A tryptophan on the face of a helix is the landmark of this site, which belongs to an OmpA family protein from Shewanella. Two arginines follow it on successive turns, and a polar loop lies alongside. The binder is an antibody Fv. Every structure and every effect on binding described here is computed, not measured.

Target: MKSLAAFLLLLSANAMAQCDNANHVFDIPYAKNSSYFAGQYAKQLDSFSQTSASDQGYLLLEFKVDPSQLSTEAQQYNKWLAERRIDRVKSYLNKAEYPAPVITRILTASTNVDRSVSLTWCPNEPEAVTMQVASKDE

Starting design: VH: QVQLVQSGAEVKKPGASVKVSCKAFGYTSTNYTIHWVRQAPGQGLEWVGWIIIVLGDANYAQKFQGRVTMTRDTSISTAYMELSRLRSDDTAVYYCARSGYRNTPLDIWGQGTMVTVSS VL: DIQMTQSPSSVSASVGDRVTIACRASESIFSDLNWYQQRPGKAPQLLIYAADNLESGVPSRFSGSGSGTDFTLTINSLQPEDFATYYCQQSYDIRLTFGGGTKLEIK

Structure prediction before any mutation:
Amino acid sequence: MKSLAAFLLLLSANAMAQCDNANHVFDIPYAKNSSYFAGQYAKQLDSFSQTSASDQGYLLLEFKVDPSQLSTEAQQYNKWLAERRIDRVKSYLNKAEYPAPVITRILTASTNVDRSVSLTWCPNEPEAVTMQVASKDE
Amino acid sequence: QVQLVQSGAEVKKPGASVKVSCKAFGYTSTNYTIHWVRQAPGQGLEWVGWIIIVLGDANYAQKFQGRVTMTRDTSISTAYMELSRLRSDDTAVYYCARSGYRNTPLDIWGQGTMVTVSS
Amino acid sequence: DIQMTQSPSSVSASVGDRVTIACRASESIFSDLNWYQQRPGKAPQLLIYAADNLESGVPSRFSGSGSGTDFTLTINSLQPEDFATYYCQQSYDIRLTFGGGTKLEIK
Repeated sequence: MKSLAAFLLLLSANAMAQCDNANHVFDIPYAKNSSYFAGQYAKQLDSFSQTSASDQGYLLLEFKVDPSQLSTEAQQYNKWLAERRIDRVKSYLNKAEYPAPVITRILTASTNVDRSVSLTWCPNEPEAVTMQVASKDE
Repeated sequence: QVQLVQSGAEVKKPGASVKVSCKAFGYTSTNYTIHWVRQAPGQGLEWVGWIIIVLGDANYAQKFQGRVTMTRDTSISTAYMELSRLRSDDTAVYYCARSGYRNTPLDIWGQGTMVTVSS
Repeated sequence: DIQMTQSPSSVSASVGDRVTIACRASESIFSDLNWYQQRPGKAPQLLIYAADNLESGVPSRFSGSGSGTDFTLTINSLQPEDFATYYCQQSYDIRLTFGGGTKLEIK
């Protein structure tokens, strides 16, 4: 196996199955232009971190960006804010010593503008490192 | 060089409004935020609000809600702050300052605009 | 809103001294804390961003430390131009807040 494509083929079979039994945990909403989330969600993250410690798998943090913005500068701002929102949740989980791997993803969603970081549990740990997906169906 | 230049000093009576301008030079992108920060004589810095230049969206400190409006005109690279129903304790130097969206410190400051409210 | 408490409110020191200024947030702001210097009659200037990063052109005698709620600005070997007022400011929340300031005076 000399090519990255052959390596991806082996890992793709396992990676395609890595979220077959996805369990939505909850969403963390943000106000417009904000990267601050309310203390009730910090409490939920604390509780979640303690109850999920033992299972094989990973936590998937996702945020949808609305592609309706036309200017390059506005798209850059939206991406920056999405990254900041995800990083706030990830940093909180790290501080709470959450033990499972945390994978982050920004999706170009079709129309949904809920301004939430979605937490999803994927019960099987992926063999592939990547979970950066250019999924465009959202 | 990047700099912010503010409009000149203003003297107002209580109950009036004031509109301060902040023109950006040497910056070619609209991906920055203009903050307004005031300082009463002998006092500390007080954040008034910000406006996101690319979007035109603003957010204000709670004590100024309903009295302040922040706008911008991207065609002339200028941000504005309008404060209405002025009172004597609004007497202050009003600064505009810029933050970049990827690094949020206030890295460029205007020279300040003295607003004096007296009867 | 996140309150920022600076201490002391003023300090007298001599050229060559080491000065430490404290800043405390009412809740965790992680490392989203900035420090500014303001000389009399001048606009504030950024010194330190994200708790411990020196802004370009700031002398290495300035340093910042801390995370969470407790932060410190340190000036080693104080110089005459360092006599000014210093402000901390959090950029974690959508609404920014400043500390009350610390005036550094020559003894």

Binder residues carry HC or LC, for heavy or light chain, and unprefixed residues belong to the target. Numbering runs sequentially along each chain.

At the start, CDR-H3 rests against the tryptophan, W80. CDR-H1 and CDR-H2 cover E73 to Y77, with CDR-H2 also reaching K32 and N33 in the loop. The light chain meets the arginines, R84 and R88, as well as S34 and Y36. Each variant is built on, and compared with, the best design so far, called the reference.

LC D32→R reverses the charge of a CDR-L1 aspartate that forms salt bridges with both R84 and R88. Modeling suggests that the binder loses a great deal of affinity. No reliable pose emerges, but repulsion is the likely cause, since a third arginine would sit beside two others where an acid used to balance them.

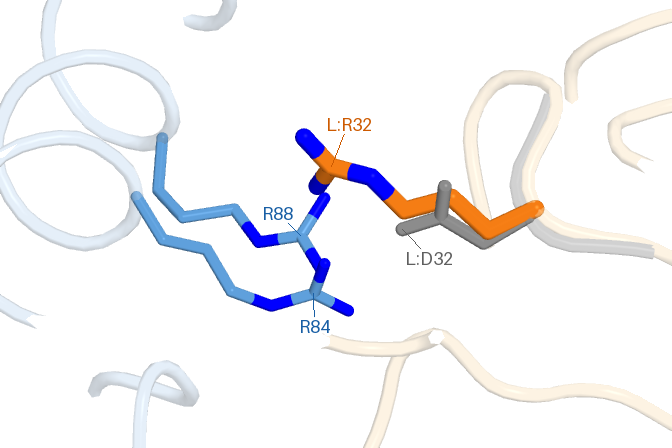
LC D32→R laid onto the earlier pose near R84 and R88, with the old side chain gray, the new one orange and target residues blue. Dashes in these pictures mark polar contacts in a single prediction; the text follows the consensus of the predictions, so the two can differ.

HC V54→I adds one carbon to a CDR-H2 valine that lies against E73 and A74. When it is modeled, the complex is strongly destabilized, and the binder cannot be placed with confidence. Perhaps valine already fills the space beside the helix, leaving no room for a larger branched side chain.

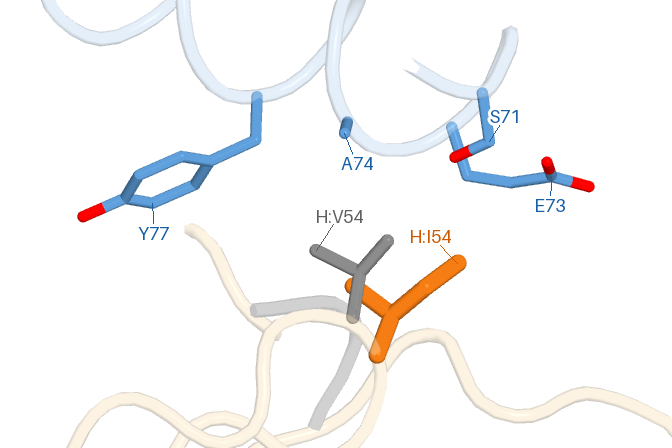
HC V54→I beside S71, E73, A74 and Y77.

HC T104→N/LC D32→E replaces a CDR-H3 threonine touching W80 and lengthens the acid paired with the arginines. If both are engineered into the binder, the target is predicted to find it a tighter partner, and this variant becomes the reference. LC E32 keeps both salt bridges. HC N104 makes no lasting contact, but HC N103 now lies against W80 and R84, and HC R102 hydrogen-bonds to the N33 backbone, while HC Y101 loses its backbone bond to W80. The gain may come from a resettled CDR-H3, from glutamate's longer reach, or from both.

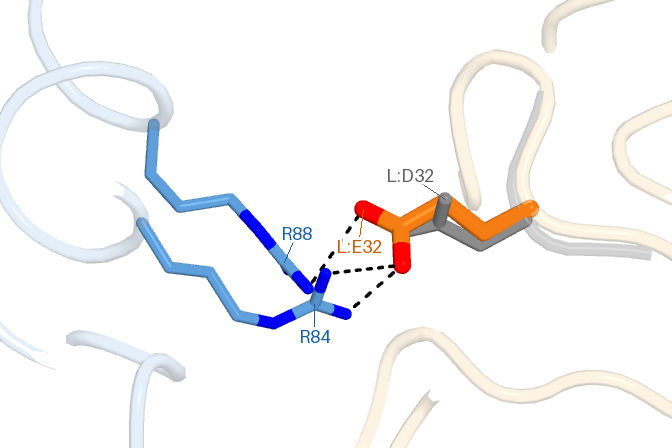
LC D32→E with R84 and R88.

HC T33→I makes a CDR-H1 position more hydrophobic, at a threonine with no consistent target contact. The predicted result is a setback. Isoleucine does not engage the target either. HC Y101 regains its bond to W80, but HC W50 leaves N33, and HC N31 and HC R102 lose their bonds to the target backbone. The effect therefore seems to be relayed through neighboring residues.

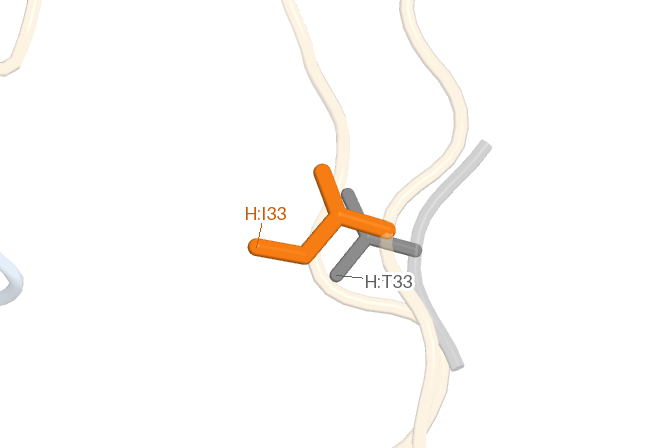
HC T33→I, with no target residue close enough to draw.

LC I94→V trims a CDR-L3 isoleucine that touches N33 and S34. Modeling suggests a large loss of affinity. Valine still meets S34 but no longer reaches N33, so it apparently gives up contact and offers nothing in exchange. That small change hardly explains the size of the loss.

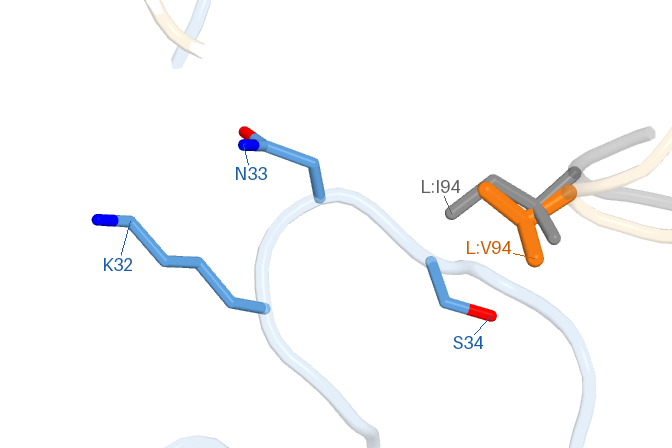
LC I94→V near K32, N33 and S34.

HC S29→F/HC N103→T exchanges a CDR-H1 serine hydrogen-bonded to E73 and the CDR-H3 asparagine lying against W80 and R84. When the pair is modeled, the complex is severely destabilized, with no trustworthy pose to inspect. Phenylalanine cannot supply serine's hydroxyl, and threonine branches closer to the backbone than asparagine does. Either could be responsible.

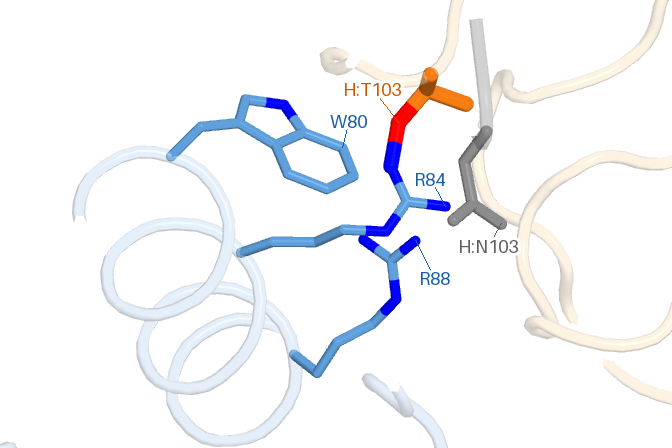
HC N103→T with W80, R84 and R88.

LC I94→D puts an acid in place of the isoleucine against N33 and S34. With this mutation, the target is expected to find the binder a tighter partner, and the variant becomes the reference. Aspartate stays against S34 and hydrogen-bonds to both S34 and the S35 backbone, although HC W50 loses touch with N33. A serine-rich loop offers hydroxyl and amide donors, which probably explains why a short carboxylate suits it where a short hydrocarbon does not.

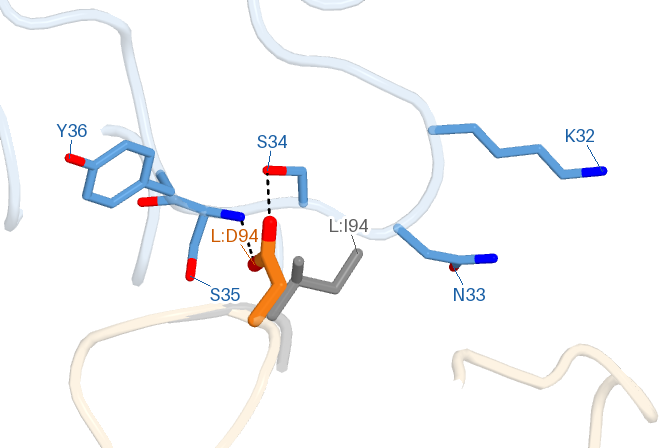
LC I94→D beside the target loop from K32 to Y36.

HC N31→R lengthens a CDR-H1 residue that touches E73 and hydrogen-bonds to its backbone and to Q76. In summary, the prediction is a setback. Arginine keeps the Q76 bond and still touches E73, but it loses the backbone bond and forms no salt bridge. HC N103 also loses its W80 contact and its bond to R84. Asparagine's shorter reach seems to fit better, despite the nearby negative charge.

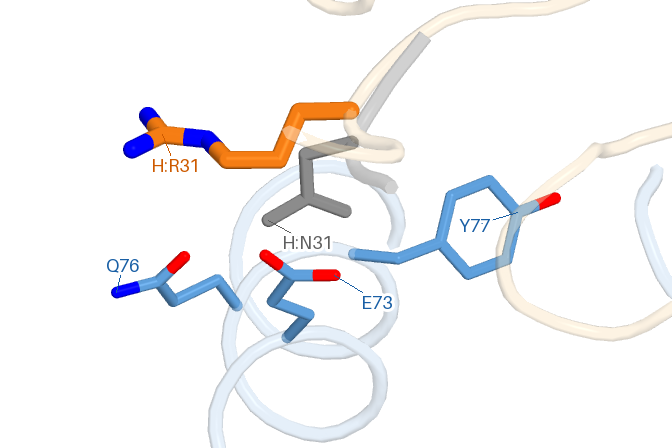
HC N31→R near E73, Q76 and Y77.

HC T33→I returns, now on the reference containing LC D94, where the threonine still has no consistent contact. Modeling suggests that the binder retains its affinity. Isoleucine stays out of the interface, both bonds to the target backbone are again lost, and HC R102 leaves W80. In return, HC Y101 bonds to W80 and LC D93 meets Y36. The mutation may cost less here because the HC W50 contact is already gone.

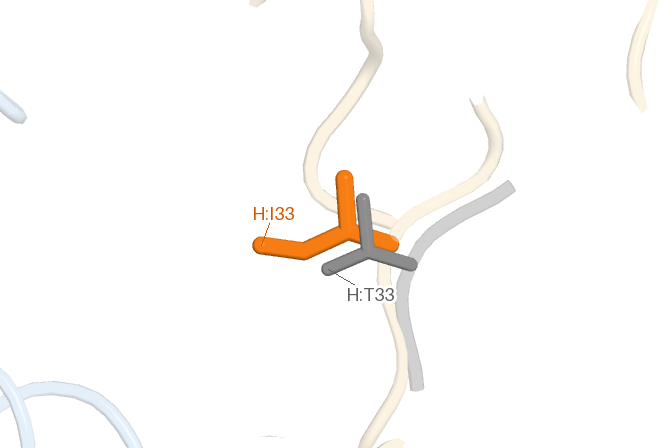
HC T33→I, with no target residue in drawing range.

HC N31→R/HC I53→P changes the asparagine bonded to E73 and Q76 along with a CDR-H2 isoleucine that has no regular target partner. When this is modeled, the complex is destabilized. Arginine holds only the Q76 bond, and proline makes no lasting contact. HC W50, HC Y101 and LC D93 gain contacts, but HC R102 loses its N33 bond and HC N103 no longer rests on W80 and R84. Since arginine alone is unfavorable, proline's share is unclear.

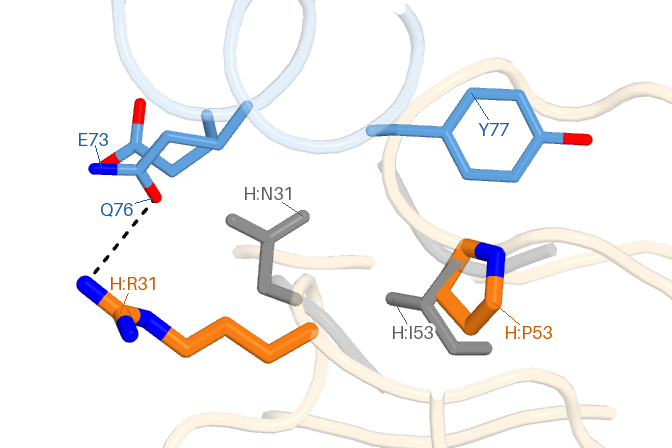
HC N31→R/HC I53→P with E73, Q76 and Y77.

LC S91→I enlarges a CDR-L3 serine whose backbone hydrogen-bonds to R84. If it is built in, the target is predicted to find an essentially unchanged partner, so the reference stays. The bond survives, as one might expect of a main-chain interaction. Elsewhere, HC R102 gains a bond to Y77 and HC N103 loses one to R84, possibly an even trade.

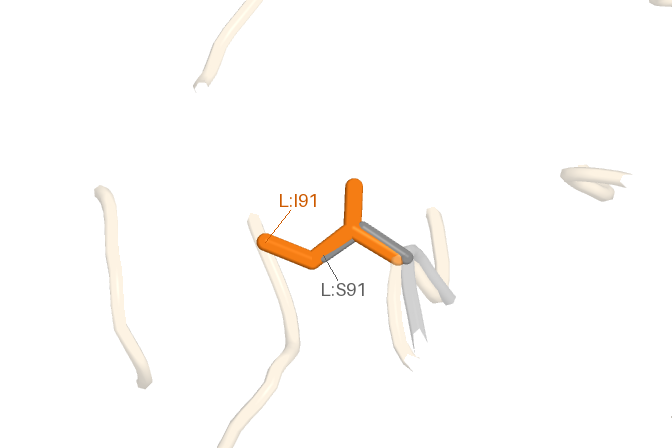
LC S91→I, with no target residue near enough to show.

LC F30→Y/LC S91→T adds a hydroxyl to the CDR-L1 ring lying on the target's S91, Y92 and K95, and a methyl to the serine bonded to R84. The computed verdict is a neutral change, which is not kept. Tyrosine touches only K95, while threonine preserves the backbone bond. The same trade between Y77 and R84 bonds appears, and HC I52 leaves N33. Both positions seem to allow some latitude.

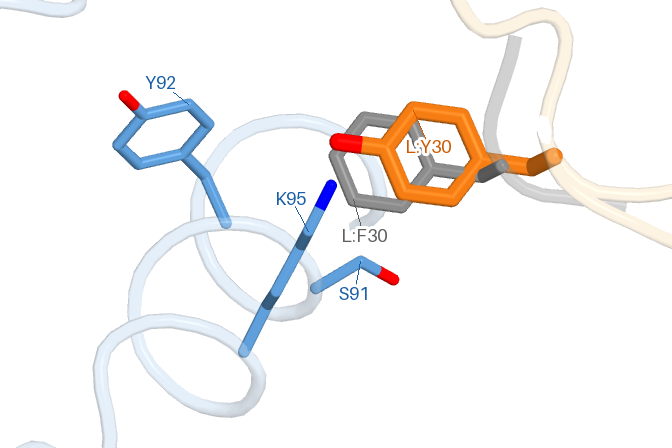
LC F30→Y beside the target's S91, Y92 and K95.

HC D57→L swaps a CDR-H2 aspartate, hydrogen-bonded to N33, for a nonpolar residue of similar shape. Modeling suggests that affinity falls sharply, and no dependable pose is found. Leucine's side chain cannot accept that bond, and it probably makes a poor neighbor for the charged K32.

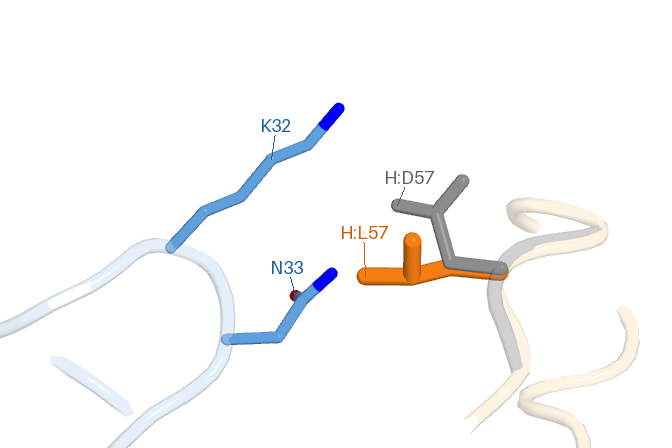
HC D57→L laid onto the earlier pose near K32 and N33.

HC N31→R/LC D93→E replaces the asparagine bonded to E73 and Q76 and extends a CDR-L3 aspartate that only grazes Y36. When both are modeled, the complex is destabilized. Arginine lies against E73 and Q76 and keeps the Q76 bond, while glutamate finds no regular partner. All three variants with HC R31 lack the bond to the E73 backbone, making that a plausible contributor.

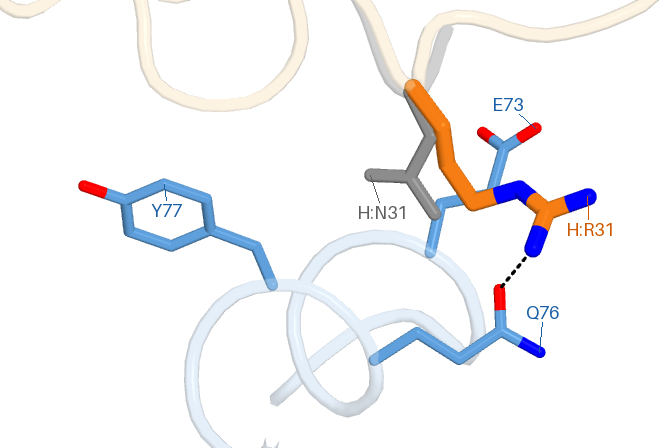
HC N31→R alongside E73, Q76 and Y77.

LC D93→F puts an aromatic ring at that same position on the fringe of Y36. With it in place, the target is expected to find much the same partner, and the reference stands. Phenylalanine settles against Y36, and HC R102 gains a bond to Y77. These added contacts do not explain the flat result.

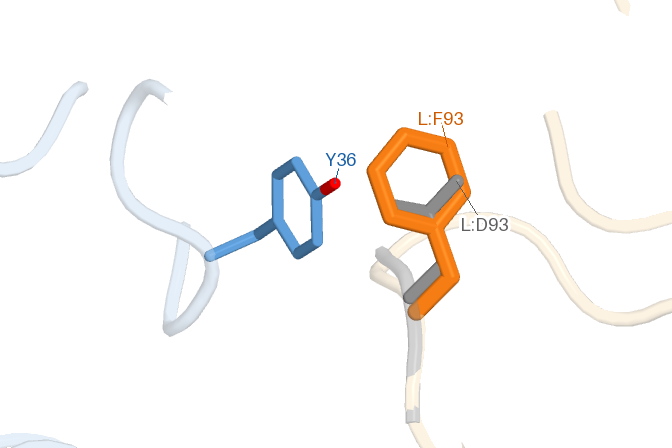
LC D93→F next to Y36.

HC I52→R/HC V54→M lengthens two CDR-H2 residues, the first touching N33 and Y77 and the second E73 and A74. The prediction is a major setback, with no credible pose. Crowding against the helix would fit both this result and that of HC V54→I, though burying arginine's charge could also be costly.

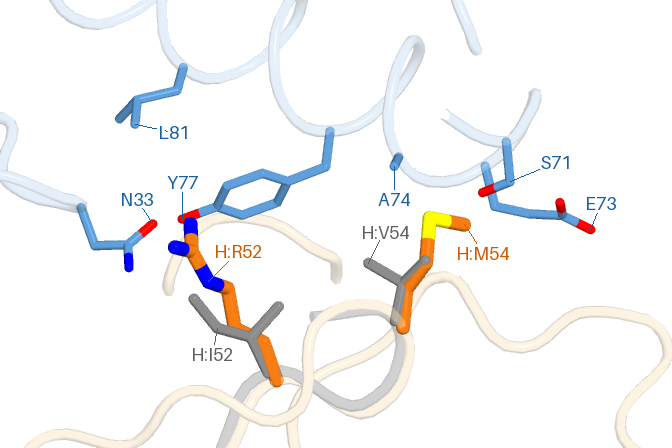
HC I52→R/HC V54→M laid onto the earlier pose among N33, E73, A74, Y77 and L81.

HC S29→T adds a methyl to a CDR-H1 serine that, in this reference, merely brushes E73. Modeling suggests that the binder retains its affinity, and the mutation is not adopted. Threonine brushes E73 just as lightly, so the methyl probably has little to act on.

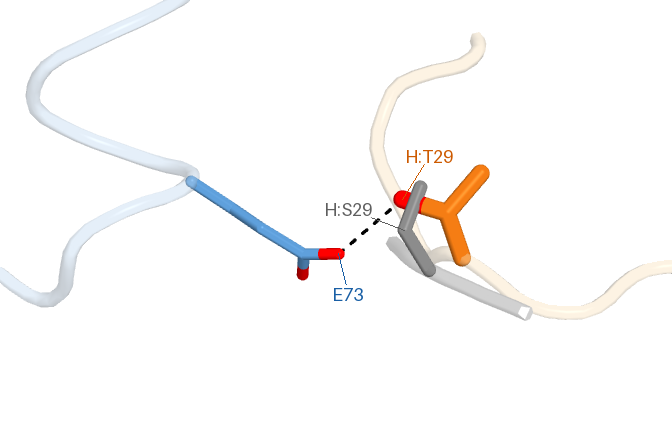
HC S29→T near E73.

The best design overall is HC T104→N/LC D32→E/LC I94→D. It is predicted to bind far better than the starting design, with moderate confidence in the modeled interface.

Final design: VH: QVQLVQSGAEVKKPGASVKVSCKAFGYTSTNYTIHWVRQAPGQGLEWVGWIIIVLGDANYAQKFQGRVTMTRDTSISTAYMELSRLRSDDTAVYYCARSGYRNNPLDIWGQGTMVTVSS VL: DIQMTQSPSSVSASVGDRVTIACRASESIFSELNWYQQRPGKAPQLLIYAADNLESGVPSRFSGSGSGTDFTLTINSLQPEDFATYYCQQSYDDRLTFGGGTKLEIK

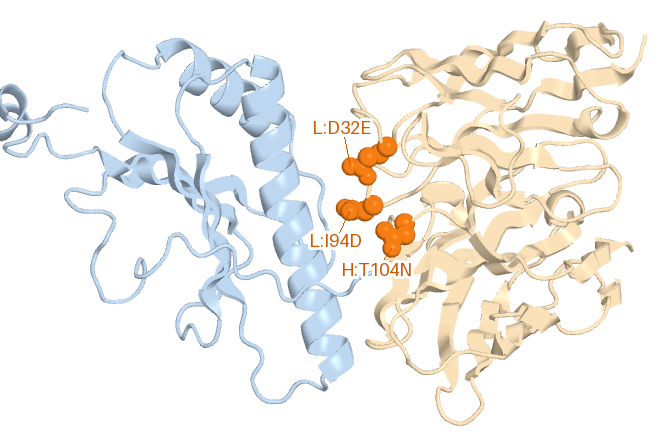
The final complex, with the target pale blue, the binder pale orange and the side chains of HC N104, LC E32 and LC D94 as orange spheres.

The predictions favor a binder that brings acids to the target's arginines and polar loop. LC 32 needs a carboxylate for R84 and R88, with glutamate favored in combination with HC N104. Aspartate at LC 94 bonds to S34 and the S35 backbone, and aspartate at HC 57 bonds to N33. Around W80, the preferred arrangement uses the ring of HC Y101, the long side chain of HC R102 and the amide of HC N103. The helix from E73 to Y77 suits aliphatic residues, namely HC I52, HC V54 and HC L55, together with asparagine at HC 31. LC E27, LC F30 and LC Y92 complete the surface, while LC 91, which bonds through its backbone, and LC 93 tolerate some change.

The same predictions argue against a positive charge at LC 32, arginine at HC 31, leucine at HC 57, valine at LC 94 and extra bulk around HC 54. They favor side chains that match the target's charges and hydrogen-bond donors at a suitable length, and show no gain from simply adding hydrophobic surface.